Interviewer: What is the target, and where does the binder sit?

Designer: The target is a nucleotidyltransferase. A helical, 94-residue minibinder lies across several of its helices and an adjoining loop, a surface mixing charged and hydrophobic side chains. The structures and binding effects, however plausible, are computed rather than measured.

Interviewer: The target sequence is: MQKDPEIYINDILFSIDLIEQYIDGLSFSQFENSFEEQDKILRRLEIIAEAAKKLPEDIRAQNDSIPWKSIIGLRNIITHEYDEVNLEEIWTIVSEHLPETKKQIEAMKSGLSQLT

The starting binder, our first working design, is: SLTAEEKYKIYEKRAEKLKKKIKKKVEELEEDPDDDEVYDEAIKLNRKFRAQLRKGMEVLKKDPELILKLAREKGYDYLYRRFGISESQVRRLQ

Structure prediction before any mutation:
Amino acid sequence: MQKDPEIYINDILFSIDLIEQYIDGLSFSQFENSFEEQDKILRRLEIIAEAAKKLPEDIRAQNDSIPWKSIIGLRNIITHEYDEVNLEEIWTIVSEHLPETKKQIEAMKSGLSQLT
Amino acid sequence: SLTAEEKYKIYEKRAEKLKKKIKKKVEELEEDPDDDEVYDEAIKLNRKFRAQLRKGMEVLKKDPELILKLAREKGYDYLYRRFGISESQVRRLQ
């Protein structure tokens, strides 16, 4: 039985909101020197990627302006951190890419509510 | 009781064992990227790996002489990549 896709959309948006709170007032230098800040952000990225993967494929296809492949591909960044810490890439994602992704997902959520 | 260096070595050894396990899971994912069970295992191992590194970092931050020794033996990049101890932090200890 397929779960309500809004559950996964809300998991993504909630995790982006938390990341925004974590990085508010935080410099890259502070981020790169804090294991705690890194771990909090990494955990939210895991949740975002998993929720995006669980979102029904037809809904992702209907909203193809959203970079789903890149969002789900966060799984690879997270699993590969053991080999090399790529703090600049993570910081770019959370500080430069996620704000636009948030807007796109909010618009998608509003469209789903209007259709149902 | 264990010295700081002995604690650091335990955490580092555990981290290296976990890194080898994660590498194998990542190689399995390269063969089957949609294998969610292998992905979940890799994520759990990554969490354990970072927990060991965090414990090592906590030991090192309380022992400036050990940090300086490791900087000489393994370099600044090792301390930064493994334990999040930046070159500027190490230089302030000197």
């Amino acid at each position: 039985m397929q779960k309500d896709p809004e559950i996964y959309i809300n998991d993504i948006l909630f995790s982006i909101d938390l990341i925004e709170q974590y990085i508010d007032g935080l410099s890259f230098s502070q981020f790169e020197n804090s294991f705690e800040e890194q771990d909090k952000i990494l955990r939210r990225l895991e949740i975002i990627a998993e929720a995006a993967k669980k979102l029904p494929e037809d809904i992702r296809a209907q909203n193809d302006s959203i970079p789903w492949k890149s969002i789900i591909g966060l799984r690879n960044i997270i699993t590969h951190e053991y080999d090399e810490v790529n703090l600049e890439e993570i910081w770019t994602i959370v500080s430069e890419h996620l704000p636009e992704t948030k807007k796109q997902i909010e618009a998608m959520k509003s469209g789903l509510s209007q259709l149902t | 009781s264990l010295t700081a260096e002995e604690k650091y070595k335990i955490y580092e050894k555990r981290a290296e064992k976990l890194k080898k396990k994660i590498k194998k899971k990542v190689e399995e994912l390269e063969e089957d990227p949609d294998d969610d069970e292998v992905y979940d295992e890799a994520i759990k191992l990554n969490r354990k790996f970072r927990a060991q590194l965090r414990k090592g970092m906590e030991v090192l931050k309380k022992d400036p002489e050990l940090i300086l020794k490791l900087a000489r033996e393994k370099g600044y990049d090792y301390l930064y990549r493994r334990f999040g101890i930046s070159e500027s932090q190490v230089r302030r200890l000197q």

What does the binder mutation R47P do?

Designer: Predicted affinity falls sharply. Binder R47, in helix 2, forms a salt bridge with target E46 while lying near the positive target R43. With proline, no reliable bound arrangement emerges. Proline lacks the backbone hydrogen that a helix needs, so it probably distorts this one.

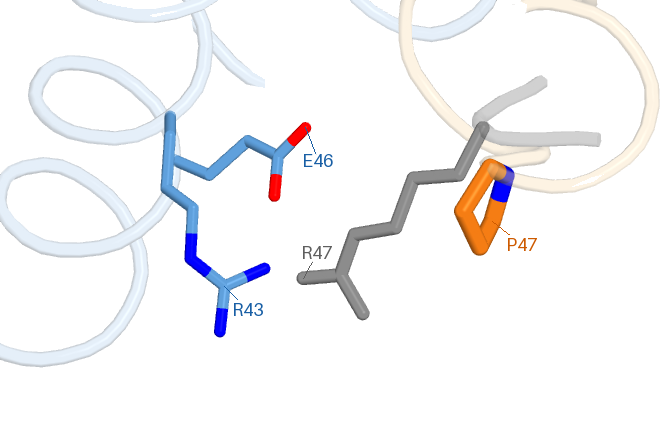
R47P is overlaid on the earlier pose, with the old side chain gray, the new one orange, and target R43 and E46 blue. In every panel, a dashed line is a polar contact in that particular model; the text goes by what most predictions agree on, which may be fewer bonds.

Interviewer: How about N46R?

Designer: It is predicted to be tolerated, without a gain, so the working design stands. Asparagine hydrogen-bonds to the backbone of target T79, whereas arginine bonds to the backbone of target I78 and rests against target Y82. One backbone bond seems to substitute for the other.

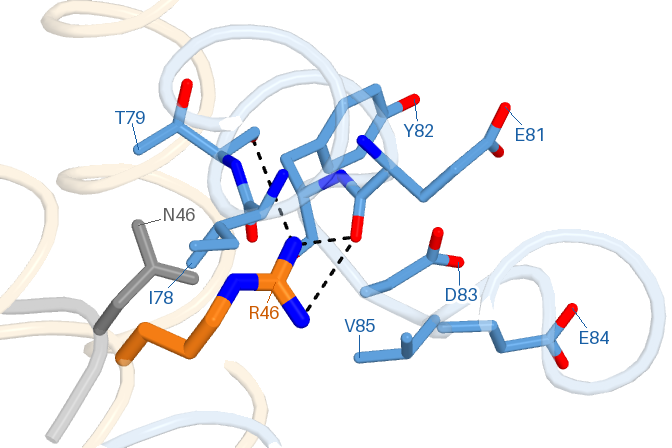
N46R is shown with target I78, T79 and the stretch from E81 to V85.

Interviewer: And Y39E?

Designer: Predicted affinity holds about level, and tyrosine stays. Its ring lies against target E50, R75 and T79, while glutamate makes salt bridges with target K53 and R75. Binder D40 also replaces binder D36 in pairing with that arginine. The new charge pairs may roughly offset the lost contacts.

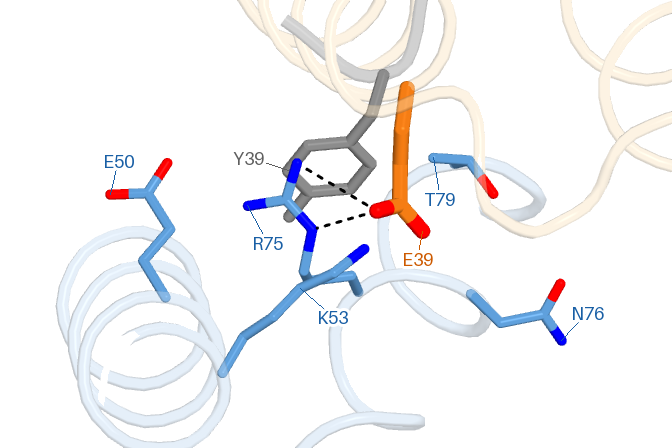
Y39E appears among target E50, K53, R75 and T79.

Interviewer: What happens with I43V?

Designer: It is predicted to boost binding and joins the working design. Isoleucine touches target E46, I78 and T79, and valine keeps only I78. However, binder N46 gains contact with target E81 and a hydrogen bond to the backbone of target Y82. Being one carbon smaller may let valine's neighbor settle closer to the loop.

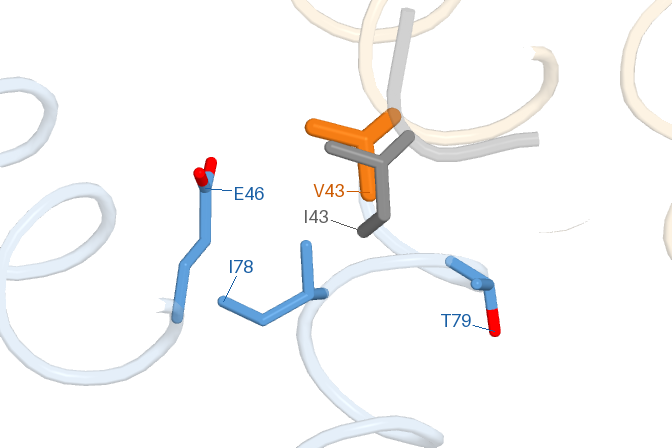
I43V is shown beside target E46, I78 and T79.

Interviewer: What does N46L do on that background?

Designer: This variant underperforms in silico and is dropped. Asparagine bonds to the target backbone at T79, E81 and Y82. Leucine's side chain cannot hydrogen-bond and instead leans on target I78 and Y82, while binder V43 loses its contact with I78. Leucine may fit too poorly to repay what it gives up.

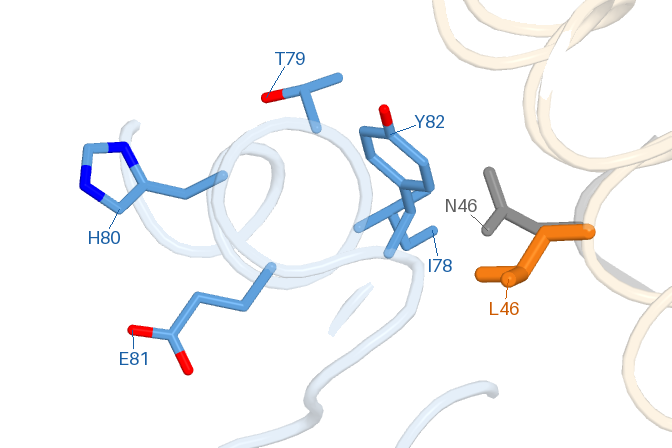
N46L is drawn with target residues I78 through Y82.

Interviewer: And R47D together with F49I?

Designer: The pair is computed to be unfavorable, so neither is kept. Aspartate gives up the salt bridge to target E46 and finds no lasting partner. Isoleucine only grazes target Y82, where phenylalanine sits snugly. Both positions lose contact, so the blame cannot be assigned to just one.

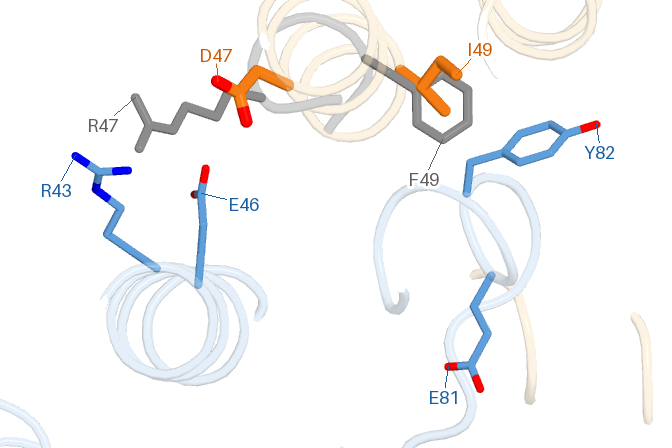
R47D and F49I appear with target R43, E46, E81 and Y82.

Interviewer: How does K19Y with D34Y fare?

Designer: It is predicted to be severely damaging and is discarded. Binder Y19 touches target Y82, as lysine does, and binder Y34 presses against target K53 and I72, where aspartate hardly reaches K53. But the binder shifts: its I22 loses target Y82, its V43 loses target I78, and its N46 loses the bond to target T79. Added bulk at either position may push it out of place.

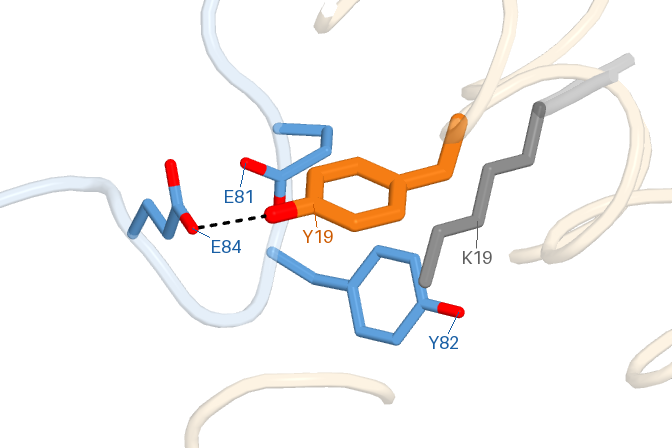
K19Y is shown with target E81, Y82 and E84.

Interviewer: What about V43I with F49L?

Designer: Predicted affinity falls, so the working design keeps V43 and F49. Isoleucine again touches target E46, I78 and T79, and leucine retains phenylalanine's contact with target Y82. Binder N46 loses the loop contacts it gained with valine. Undoing that mutation plausibly contributes, while leucine's share is unknown.

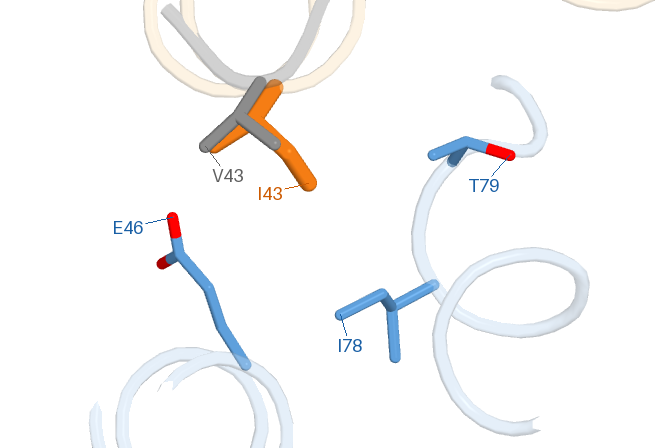
V43I is drawn beside target E46, I78 and T79.

Interviewer: And K19A with A42T?

Designer: The pair is computed to be neutral and is not adopted. Binder position 19 still touches target Y82, and binder position 42 still touches target T79. The long lysine side chain appears dispensable here, although the two mutations could offset each other.

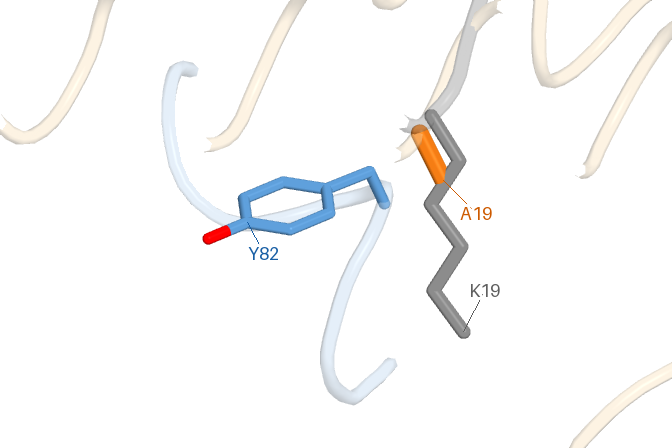
K19A appears next to target Y82.

Interviewer: What comes of R50Y?

Designer: It is predicted to diminish binding greatly, so arginine stays. Binder R50 lies against target F35 and L42, hydrogen-bonds to target Q38 and forms a salt bridge with target D39. The tyrosine variant cannot be placed with confidence. A rigid, neutral ring probably cannot replace a flexible stalk with a charged tip.

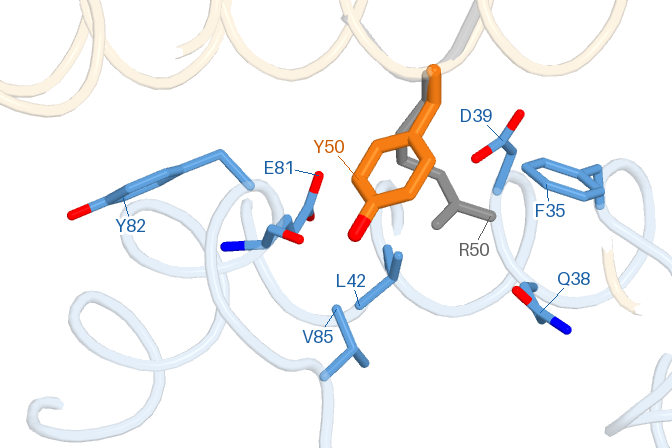
R50Y is overlaid on the earlier pose, with target F35, Q38, D39 and L42.

Interviewer: And L29E combined with R50V?

Designer: This variant underperforms badly in silico and is set aside. No dependable pose emerges. Binder L29 only brushes target T79, whereas valine removes the arginine serving target F35, Q38, D39 and L42. Given the tyrosine result, that loss is the likelier cause, though L29E may contribute.

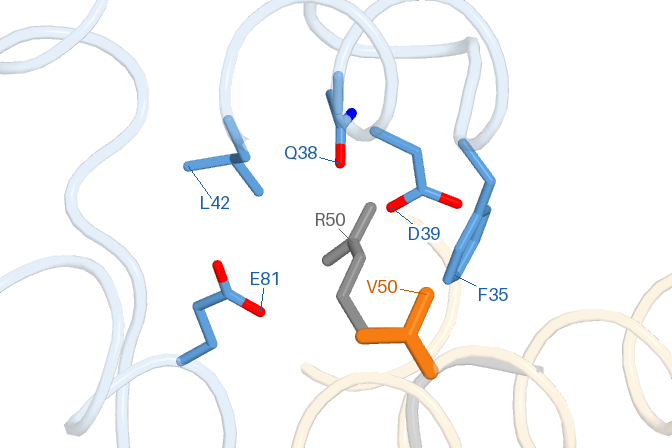
R50V is superimposed on the earlier pose, beside target F35, Q38, D39 and L42.

Interviewer: What does R47F do?

Designer: Predicted affinity rises, and this becomes the working design. The salt bridge to target E46 goes, but so does the positive charge beside target R43. The ring settles against target D39, L42, R43 and I78. Even charged residues have hydrocarbon portions, and covering this patch while relieving repulsion seems worth more than the bridge.

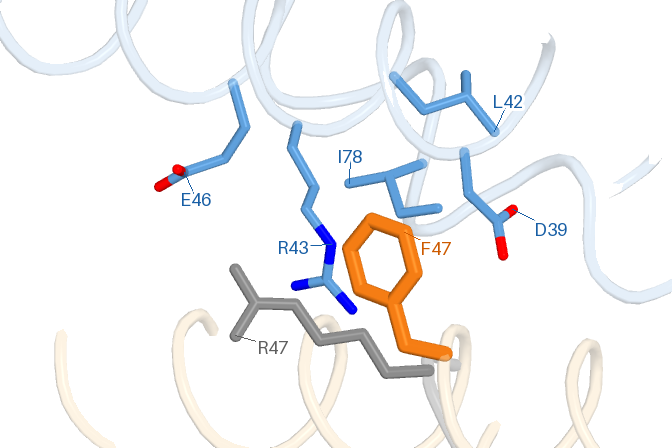
R47F is shown among target D39, L42, R43, E46 and I78.

Interviewer: How about R81K?

Designer: Predicted binding is essentially unchanged, as is the working design. Arginine, in binder helix 4, only skims target E84 and V85, and lysine skims E84. Keeping the charge at such a marginal contact probably alters little.

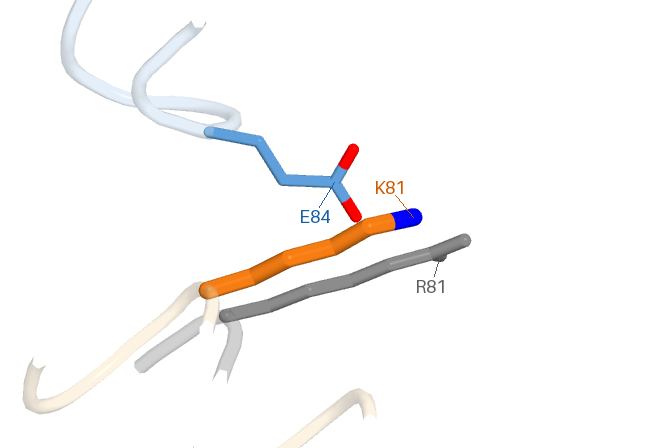
R81K is drawn with target E84.

Interviewer: And N46V with M57F?

Designer: Together they are predicted to be advantageous, and both carry forward. Valine trades asparagine's bonds to the backbone of target I78 and Y82 for nonpolar contact with those residues. Phenylalanine takes over methionine's contact with target F35, and binder Y80 gains a hydrogen bond to target E88. Compact valine may fit where leucine does not, or the aromatic pairing may cover a cost. This variant cannot separate those possibilities.

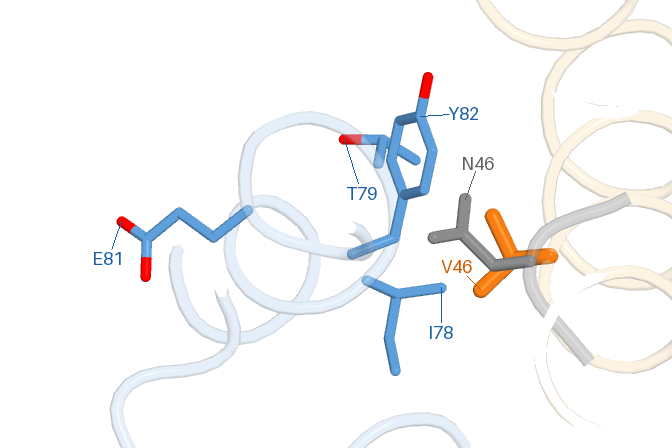
N46V appears with target I78, T79, E81 and Y82.

Interviewer: What about A42I with R81K?

Designer: The variant outperforms the working design in silico and replaces it. Binder A42 has no stable contact at this stage, while isoleucine reaches target T79. Lysine touches target E84 as arginine does. Binder E30 gains a hydrogen bond to target H80, and binder Y80 loses its bond to target E88. Since R81K alone is neutral, isoleucine is the likelier contributor, though that comparison involves an earlier background.

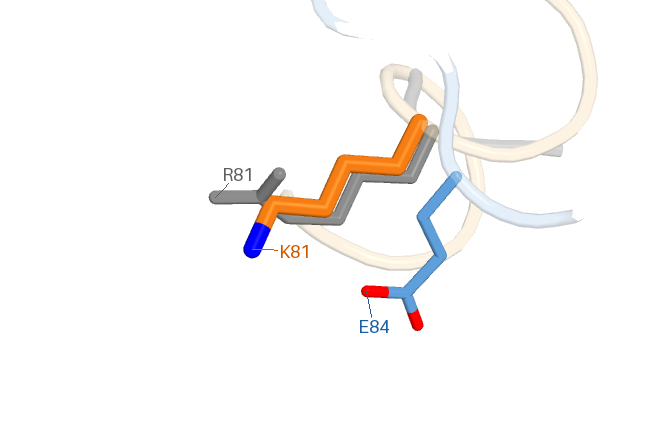
R81K is shown beside target E84.

Interviewer: And L29Q with F49H?

Designer: They are predicted to diminish binding, and neither is kept. Glutamine, like leucine, scarcely reaches target R75 and T79, and histidine keeps phenylalanine's contacts with target Y82 and D83. Binder E30 loses its bond to target H80, but the mutated residues' own contacts do not explain the result.

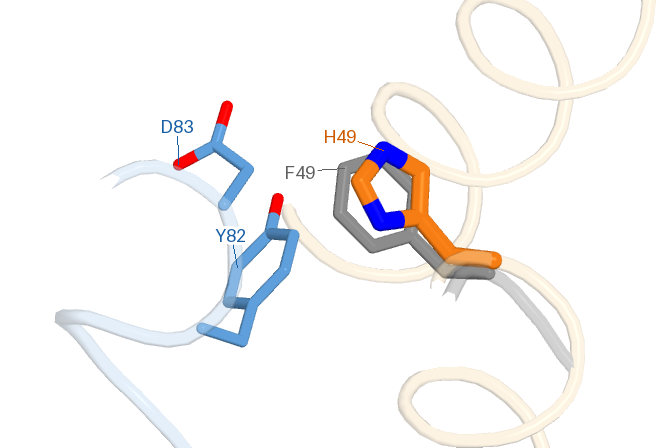
F49H is drawn with target Y82 and D83.

Interviewer: Which design is best overall?

Designer: The one carrying A42I, I43V, N46V, R47F, M57F and R81K. It far outperforms the start in silico, and its interface is predicted with confidence. Its sequence is: SLTAEEKYKIYEKRAEKLKKKIKKKVEELEEDPDDDEVYDEIVKLVFKFRAQLRKGFEVLKKDPELILKLAREKGYDYLYKRFGISESQVRRLQ

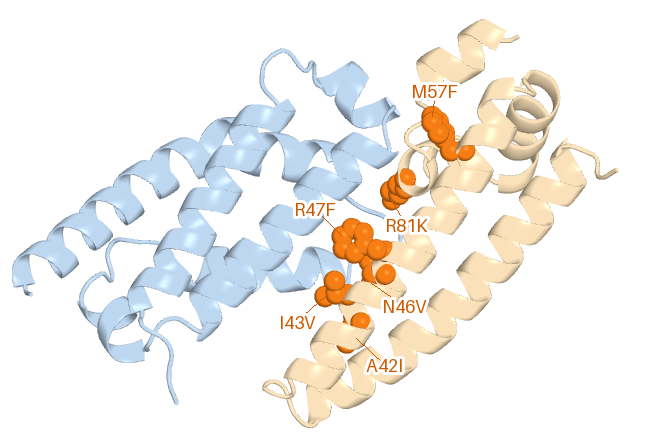
The whole final complex shows the target in pale blue, the binder in pale orange, and side chains that differ from the start as orange spheres.

Interviewer: So what does this target want from a binder?

Designer: The predictions favor an interface carried by binder helix 2. Its position 50 suits arginine, which combines nonpolar contact with bonds to target Q38 and D39. Its position 47 suits phenylalanine, lying over target L42, R43 and I78. Valine is preferred to isoleucine at binder position 43. Binder I42 and V46 add branched hydrophobic side chains against target I78, T79 and Y82, though each is supported only as part of a pair.

Around that core, the best model covers two target rings: F35 with binder L53, F57 and F83, and Y82 with binder I22 and F49. Polar contacts line the edges, including binder E30 with target H80 and binder Y80 with target E32.

The predictions argue against proline at binder position 47, leucine at 46 and replacing the arginine at 50. Less certainly, because the mutations come paired, they disfavor replacing binder F49 or putting tyrosines at 19 and 34. Throughout, how a side chain fits with its neighbors appears to matter more than how much of the target it touches.